Side-chain swaps in a nanobody against the ATP synthase epsilon chain

The target is the ATP synthase epsilon chain from a Rickettsiales bacterium.

Target sequence: MITEIVSPSKIIFSENIDFIILPGEEGDLGIFDKHTPTITNLRIGLIYIYKDSSLFKLFLISKGVCEITEEKCTILTEEAEDTNDIKIEVMKKLLSENKKNKIVEQKIKALENKYYS

Starting nanobody, numbered sequentially along the chain: EVQLLESGGGLVQPGGSLRLSCAASGRTSSILLMGWFRQAPGKGREFVATIILIPGVTYYGDSVKGRFTISRDNSKNTAYLQMNSLRAEDTAVYYCAAGTPGSFVLSSPESYNYWGQGTQVTVSS

Predicted structure:
């Protein structure tokens, strides 16, 4: 299925992939092809993208929405970052300098609790 | 049509182990995930564990994480639940479930299209 991750400023990811796990507000959501159209809310967390029976990409997102159609999954989010580009120690330093930043705290927790492989 | 048959339930002492099996038959090529739910007397169905058959990703309920392990054999027709460090609160009827194509919440019973008849697990001194 075609999967896109879109922020207000750009398309961050756009590829044909096999399977995806999303951080749904009601629980982790698995998506294969041939889905009935739906819209679901996403919490801060990780998007696991699988291609050729293996983990292909892992994105950290802010809150967002997923629009799912029969052949396409579109994730709309303010921020999405490939975890390979994230330096978690820098994020931990930022949190130590401002303990009120709940968003950074939640992002760190998501990165430390990678569950799927 | 898919048919699921559980086995391996029984009586065990606290701290003991059991291994449940779920054999799938029929049109099994459509199955994308297999999982386990349990129901104790007077309670609703609780999610235990699931495995996404390709790529083999596993997911566990919080109450069993670290104690239970879900796996499958290479045939894709049988899933296993290894239950270690069993407690009295693990006493329940355990149901095997299987899901077919689409999107689904991994822990939700509504995401599973086929269900076994259940096998009793009793943890008692």
């Amino acid at each position: 299925m075609i999967t896109e991750i879109v922020s207000p400023s750009k398309i961050i990811f756009s590829e044909n992939i096999d399977f995806i796990i999303l951080p749904g507000e009601e629980g982790d959501l698995g998506i294969f092809d041939k889905h009935t159209p739906t819209i679901t809310n996403l919490r801060i967390g990780l998007i696991y993208i699988y291609k050729d029976s293996s983990l292909f990409k892992l994105f950290l997102i802010s809150k967002g929405v997923c629009e799912i159609t029969e052949e396409k999954c579109t994730i709309l989010t303010e921020e999405a970052e490939d975890t390979n580009d994230i330096k978690i120690e820098v994020m931990k330093k930022l949190l130590s300098e401002n303990k009120k930043n709940k968003i950074v705290e939640q992002k760190i927790k998501a990165l430390e609790n990678k569950y799927y492989s | 049509e898919v048919q699921l048959l559980e086995s391996g339930g029984g009586l065990v002492q606290p701290g003991g182990s059991l291994r449940l099996s779920c054999a799938a038959s029929g049109r099994t090529s459509s199955i994308l995930l297999m999982g386990w739910f349990r129901q104790a007397p007077g309670k609703g169905r609780e999610f235990v564990a699931t495995i996404i058959l390709i790529p083999g990703v596993t997911y566990y309920g919080d109450s069993v994480k670290g104690r239970f392990t879900i796996s499958r054999d290479n045939s894709k027709n049988t899933a296993y639940l290894q239950m270690n460090s069993l407690r009295a609160e693990d006493t329940a009827v355990y149901y095997c479930a299987a899901g077919t194509p689409g999107s689904f919440v991994l822990s939700s019973p509504e995401s599973y299209n086929y269900w076994g008849q259940g096998t009793q697990v009793t943890v008692s001194s």

All structures and binding effects described here are computed, and only experiments could confirm them.

The first candidate, Y59M+G102H, ranks higher than the starting nanobody. In CDR2, Met59 rests against target Tyr115 and Tyr116, as the tyrosine did. In CDR3, His102 keeps the glycine's backbone hydrogen bond to target Phe32 and adds side-chain contact with target His35. That addition may help, but the two swaps cannot be credited separately. Both are carried into the reference, the best design so far.

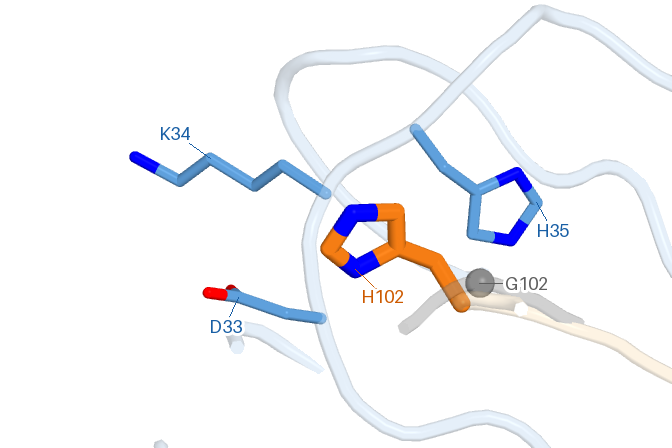
G102H near target Asp33, Lys34 and His35, with the old side chain in gray, the new one in orange and target residues in blue. The close-ups each come from a single predicted structure, whose polar contacts are dashed; the text counts only contacts that most of the models share.

V57W+F104I comes out behind the reference in the prediction. In CDR2, Trp57 keeps the valine's contact with target Tyr50 and trades Tyr116 for Ile21, Tyr48 and Tyr115. In CDR3, Ile104 retains the backbone hydrogen bond to target Gly30 but loses the ring's packing against Phe19, Gly30 and Phe32. Nanobody Tyr60 and Lys65 also let go of target Tyr115. Losing the aromatic packing is a plausible cost, though either swap could be responsible, and neither is kept.

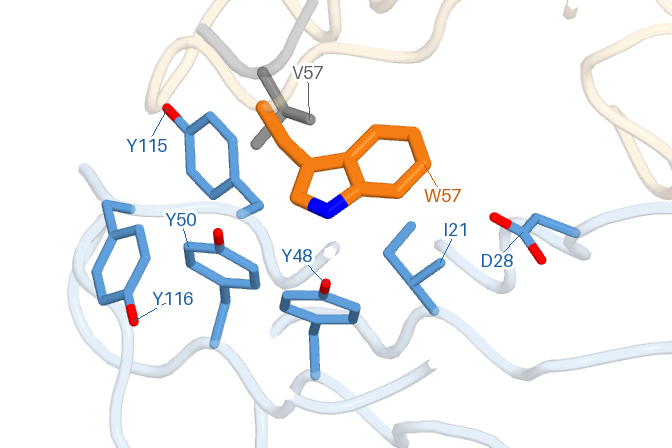
V57W with target Ile21, Tyr48, Tyr50, Tyr115 and Tyr116.

M59R is expected to enhance affinity. Methionine lies against target Tyr115 and Tyr116, whereas arginine packs only against Tyr115. Its long, positively charged side chain can pair well with aromatic rings and donate hydrogen bonds, but the contacts alone do not explain the gain. Arg59 joins the reference.

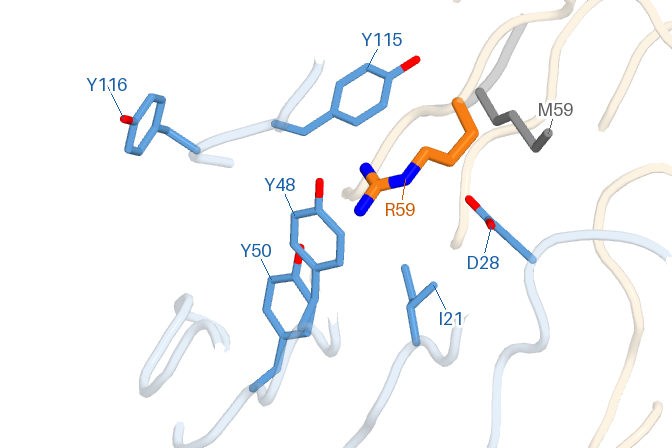
M59R with target Asp28, Tyr50, Tyr115 and Tyr116.

H102F ranks about level with the reference. His102 touches target Lys34 and His35 and hydrogen-bonds to the backbone of Asp33 and Lys34. Phenylalanine gives up these interactions and leans on target Phe32 and Asp33, while the backbone bond to Phe32 persists. The new packing may offset the lost polar contacts. Histidine stays.

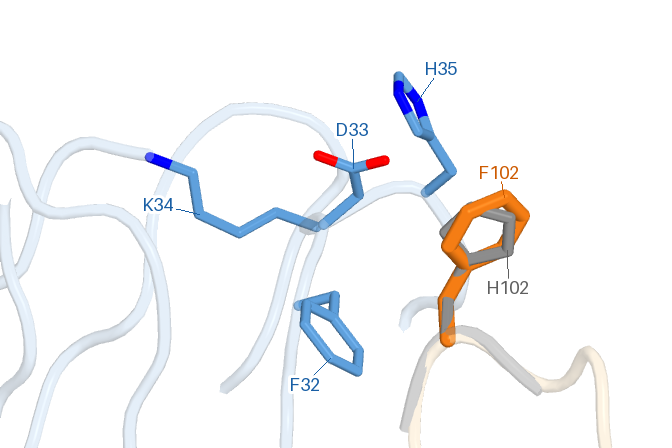
H102F with target Phe32, Asp33, Lys34 and His35.

L106K is expected to reduce affinity sharply. Leu106, in CDR3, forms a backbone hydrogen bond with target Asp28 and sits against Asp28 and Leu29. With lysine, the complex cannot be modelled reliably, so its contacts are unknown. Despite the nearby aspartate, a positive charge appears to be a poor substitute for hydrophobic packing.

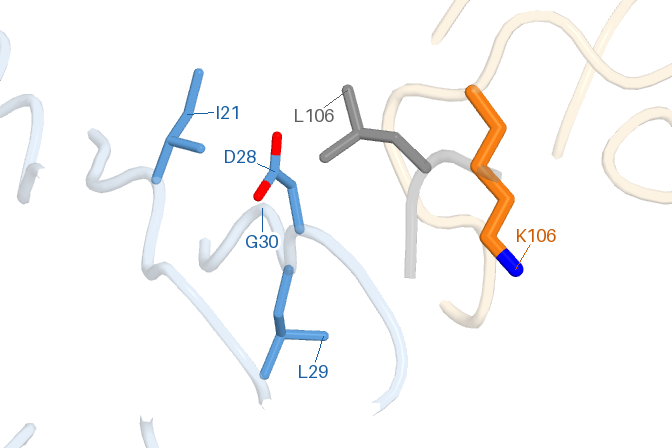
L106K with target Ile21, Asp28, Leu29 and Gly30.

I52F also ranks far lower. Ile52, in CDR2, nestles against target Phe19 and Phe32, and the phenylalanine candidate has no dependable predicted arrangement. Both residues are hydrophobic, which suggests that the larger, rigid ring does not fit the space beside the target's two rings.

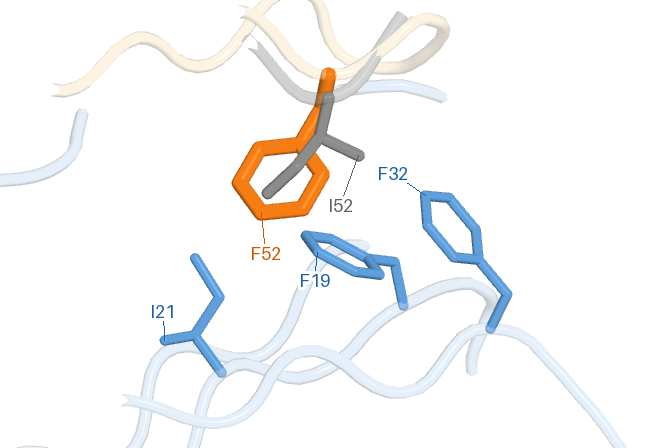
I52F with target Phe19, Ile21 and Phe32.

With V57S, the design comes out far behind in the prediction. Serine replaces the valine's packing against target Tyr50 with a hydrogen bond to the same residue, and nanobody Leu106 loses touch with target Leu29. The polar bond apparently does not make up for the valine's close nonpolar fit.

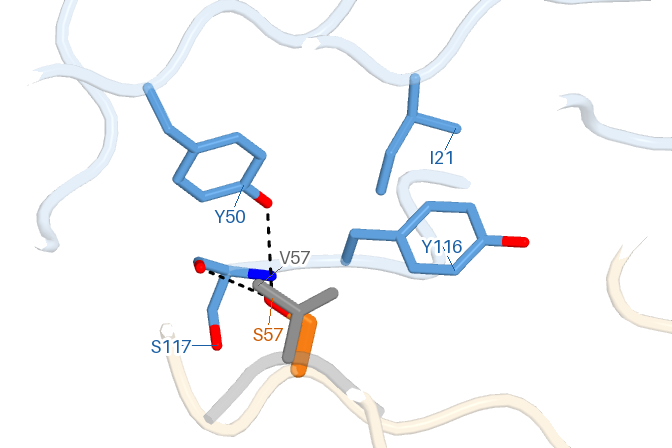
V57S with target Ile21, Tyr50, Tyr116 and Ser117.

P55R ranks well below the reference. Pro55, in CDR2, lies against target Phe19, Tyr50 and Ser53, whereas arginine leaves the nanobody's placement uncertain. Proline offers a compact nonpolar ring and restrains the loop's backbone, and the swap may forfeit both advantages.

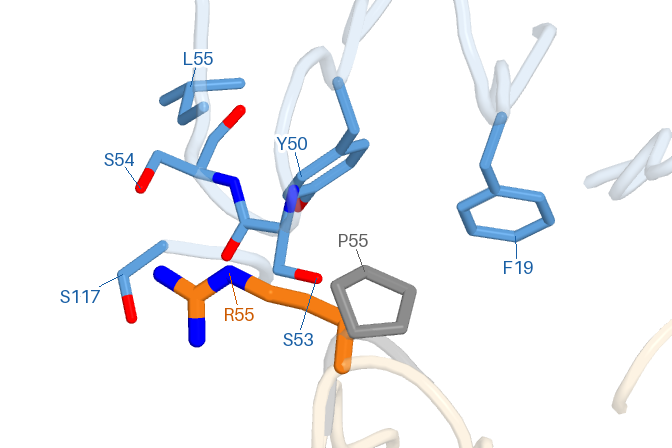
P55R with target Phe19, Tyr50 and Ser53.

L32F, in the nanobody's CDR1, is expected to reduce affinity. The leucine and its replacement both touch only the target's Phe32, so the larger ring finds no additional partner. The contacts give no clear reason for the decline, and leucine is retained.

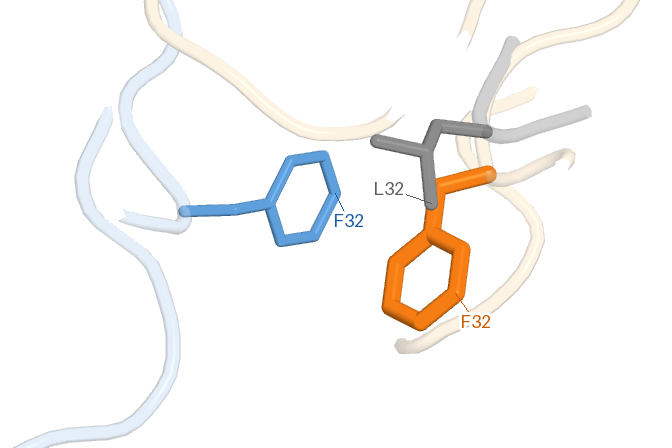
Nanobody swap L32F beside the target's Phe32.

I52S comes out far behind in the prediction. Serine only grazes target Phe19 and Phe32, the rings that isoleucine fits against. Nanobody Phe104 also loses target Phe19, and Leu106 shifts from target Leu29 to Ile21. Taken with I52F, this suggests that position 52 needs a hydrophobic side chain of intermediate size.

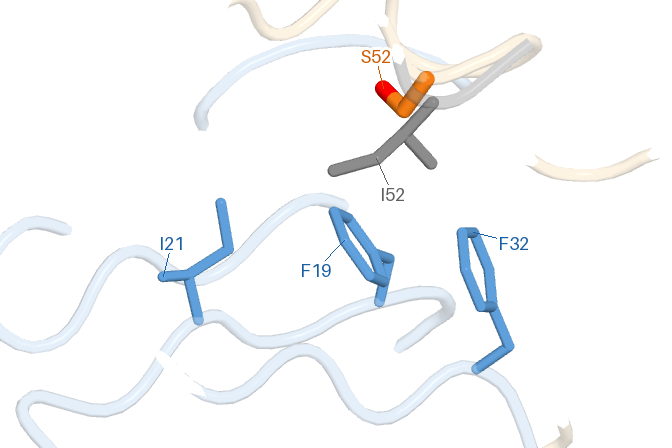
I52S with target Phe19, Ile21 and Phe32.

For V105P, a large reduction in affinity is expected. Val105, in CDR3, covers target Gly27, while proline touches Leu29 instead and nanobody Leu106 loses its own contact there. Proline restricts the backbone and may distort a stretch whose flanking residues, Phe104 and Leu106, both hydrogen-bond to a target strand.

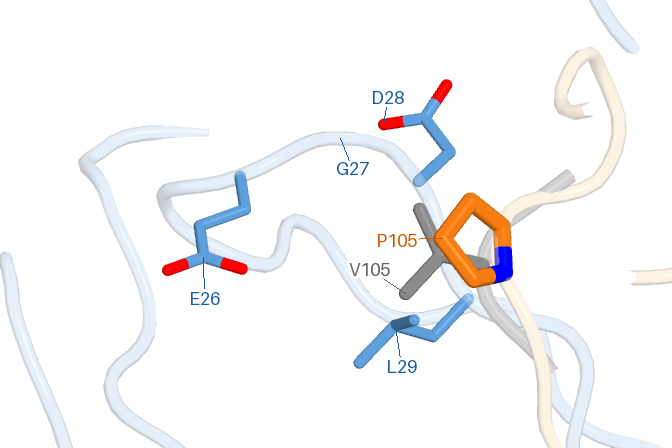
V105P with target Glu26, Gly27, Asp28 and Leu29.

V57N ranks much lower than the reference. Asparagine replaces the valine resting on target Tyr50, and no trustworthy binding geometry emerges. As with serine, a polar group seems ill suited to this aromatic surface.

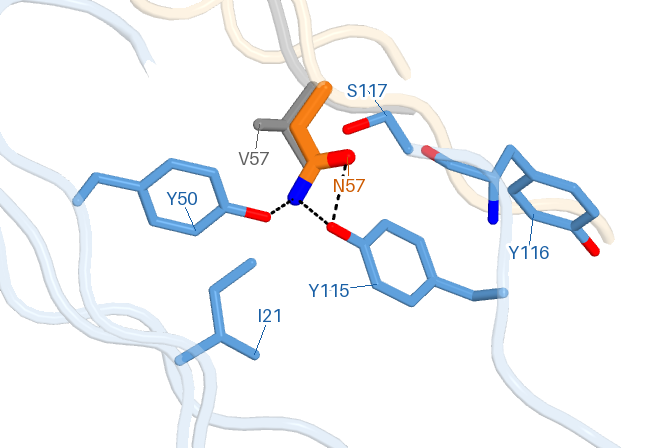
V57N with target Ile21, Tyr50, Tyr115 and Tyr116.

V57M is likewise expected to reduce affinity greatly. Methionine reaches target Ile21 and Tyr48 but leaves Tyr50. Nanobody Pro55, Arg59 and Leu106 lose target Ser53, Tyr115 and Leu29, respectively, although new contacts form, including one between Arg59 and target Asp28. Hydrophobicity alone therefore seems insufficient at position 57, where the valine's short, branched shape probably matters too.

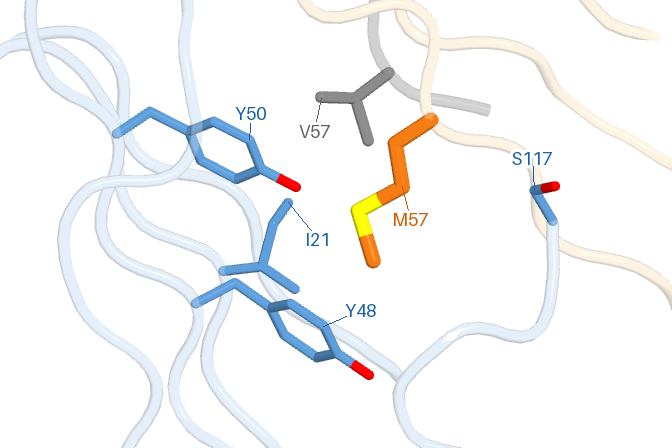
V57M with target Ile21, Tyr48 and Tyr50.

L106N falls far behind the reference in the prediction. Asparagine forms a hydrogen bond with target Tyr116, but the leucine's backbone bond to Asp28 and its packing against Asp28 and Leu29 disappear. Together with L106K, this points to a need for a nonpolar side chain that holds this part of CDR3 against the strand.

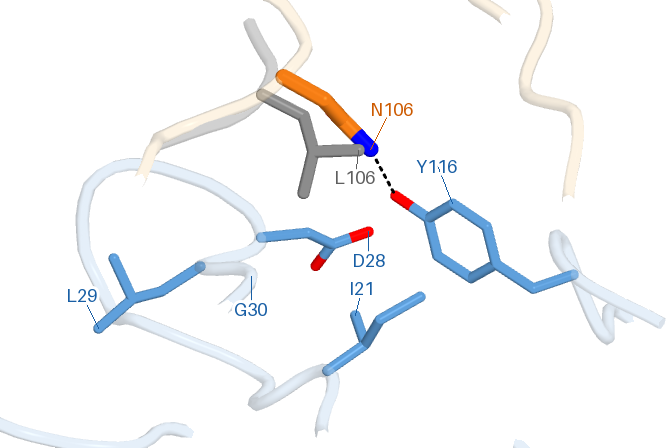
L106N with target Asp28, Leu29, Gly30 and Tyr116.

P55N ranks far lower. Asparagine removes the proline ring from target Phe19, Tyr50 and Ser53, and the resulting complex is too uncertain to interpret. Since a short neutral side chain fares poorly just as arginine does, the loss of proline's shape or rigidity is the likely common cause.

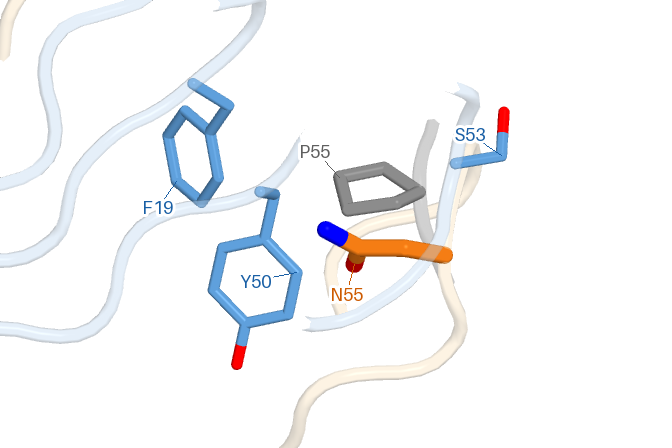
P55N with target Phe19, Tyr50 and Ser53.

L106F is expected to enhance affinity. Phenylalanine preserves the leucine's backbone bond and packing with target Asp28, and exchanges Leu29 for Ile21 and Tyr116. Elsewhere, nanobody Ile54 meets target Ser53, and His102 gains a backbone hydrogen bond with target Asp33. The broader ring probably fills this hydrophobic site more fully without disturbing the strand pairing. Phe106 enters the reference.

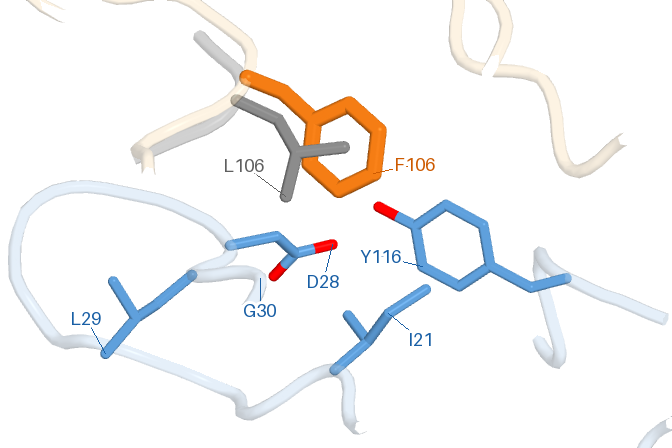
L106F with target Ile21, Asp28, Leu29 and Tyr116.

P101G comes out ahead in the prediction. The CDR3 proline rests on target Phe32, which glycine hardly reaches, but neighboring His102 now packs against Phe32 and gains a hydrogen bond to the backbone of target Asp33. Nanobody Ile54 loses target Ser53, and Val57 and Arg59 lose target Tyr116. Glycine's flexibility may let the histidine settle more favorably, outweighing those losses. Gly101 is carried forward.

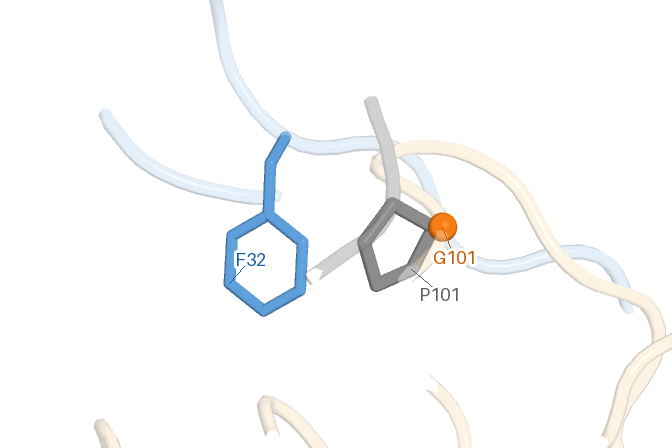
P101G beside target Phe32.

H102Q is expected to leave affinity essentially unchanged. Glutamine keeps the backbone bond with target Phe32 and touches Asp33, but lacks the histidine's packing against Phe32, Lys34 and His35 and its hydrogen bond to Asp33. Nanobody Ile54 gains contact with target Phe19, Phe32 and Tyr50, perhaps compensating as Pro55 loses target Phe19 and Ser53 and Tyr60 loses its bond to target Tyr115. The reference keeps histidine.

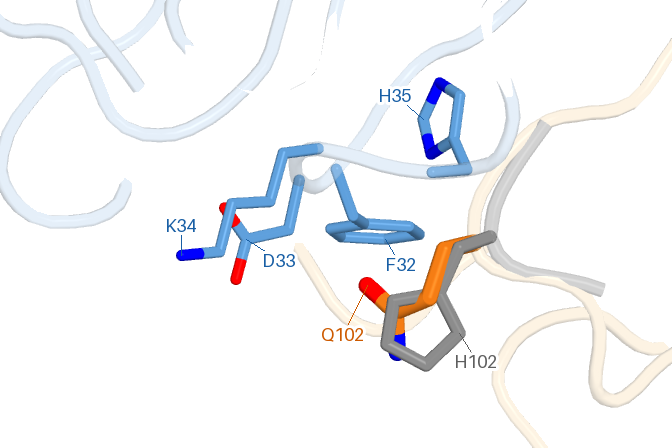
H102Q with target Phe32, Asp33, Lys34 and His35.

The best design overall is Y59R+P101G+G102H+L106F relative to the start. It ranks far higher than the starting nanobody, and its interface is predicted with confidence.

Final sequence: EVQLLESGGGLVQPGGSLRLSCAASGRTSSILLMGWFRQAPGKGREFVATIILIPGVTRYGDSVKGRFTISRDNSKNTAYLQMNSLRAEDTAVYYCAAGTGHSFVFSSPESYNYWGQGTQVTVSS

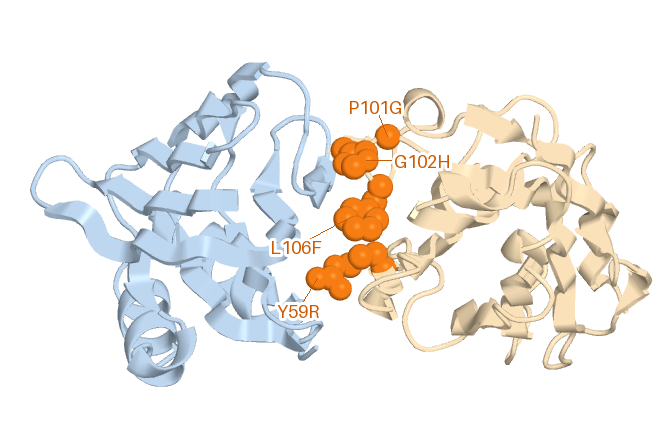
The whole final complex, with the target in pale blue, the nanobody in pale orange and the side chains that differ from the start as orange spheres.

The predictions favor a binder whose CDR3 backbone pairs with the target, joining nanobody positions 102, 104 and 106 to target Phe32, Gly30 and Asp28. Position 106 does best with an aromatic ring reaching target Ile21, and valine suits position 105 over target Gly27. Phe104 lies against target Phe19 and Phe32 and appears worth keeping, although it is never swapped alone. Glycine is preferred to proline at 101, while histidine, phenylalanine and glutamine perform similarly at 102.

The target's aromatic patch of Phe19, Phe32 and Tyr50 appears to want compact nonpolar partners, supplied by nanobody Leu32, Ile52, Pro55 and Val57. Polar interactions are accommodated nearby: in the final model, Arg59 hydrogen-bonds to target Tyr50 and lies against Tyr115, while framework Tyr60 and Lys65 bond to target Tyr115 and Asn113, respectively. The predictions argue against polar or charged side chains at 52, 55, 57 and 106, larger ones at 32, 52 and 57, and proline at 105.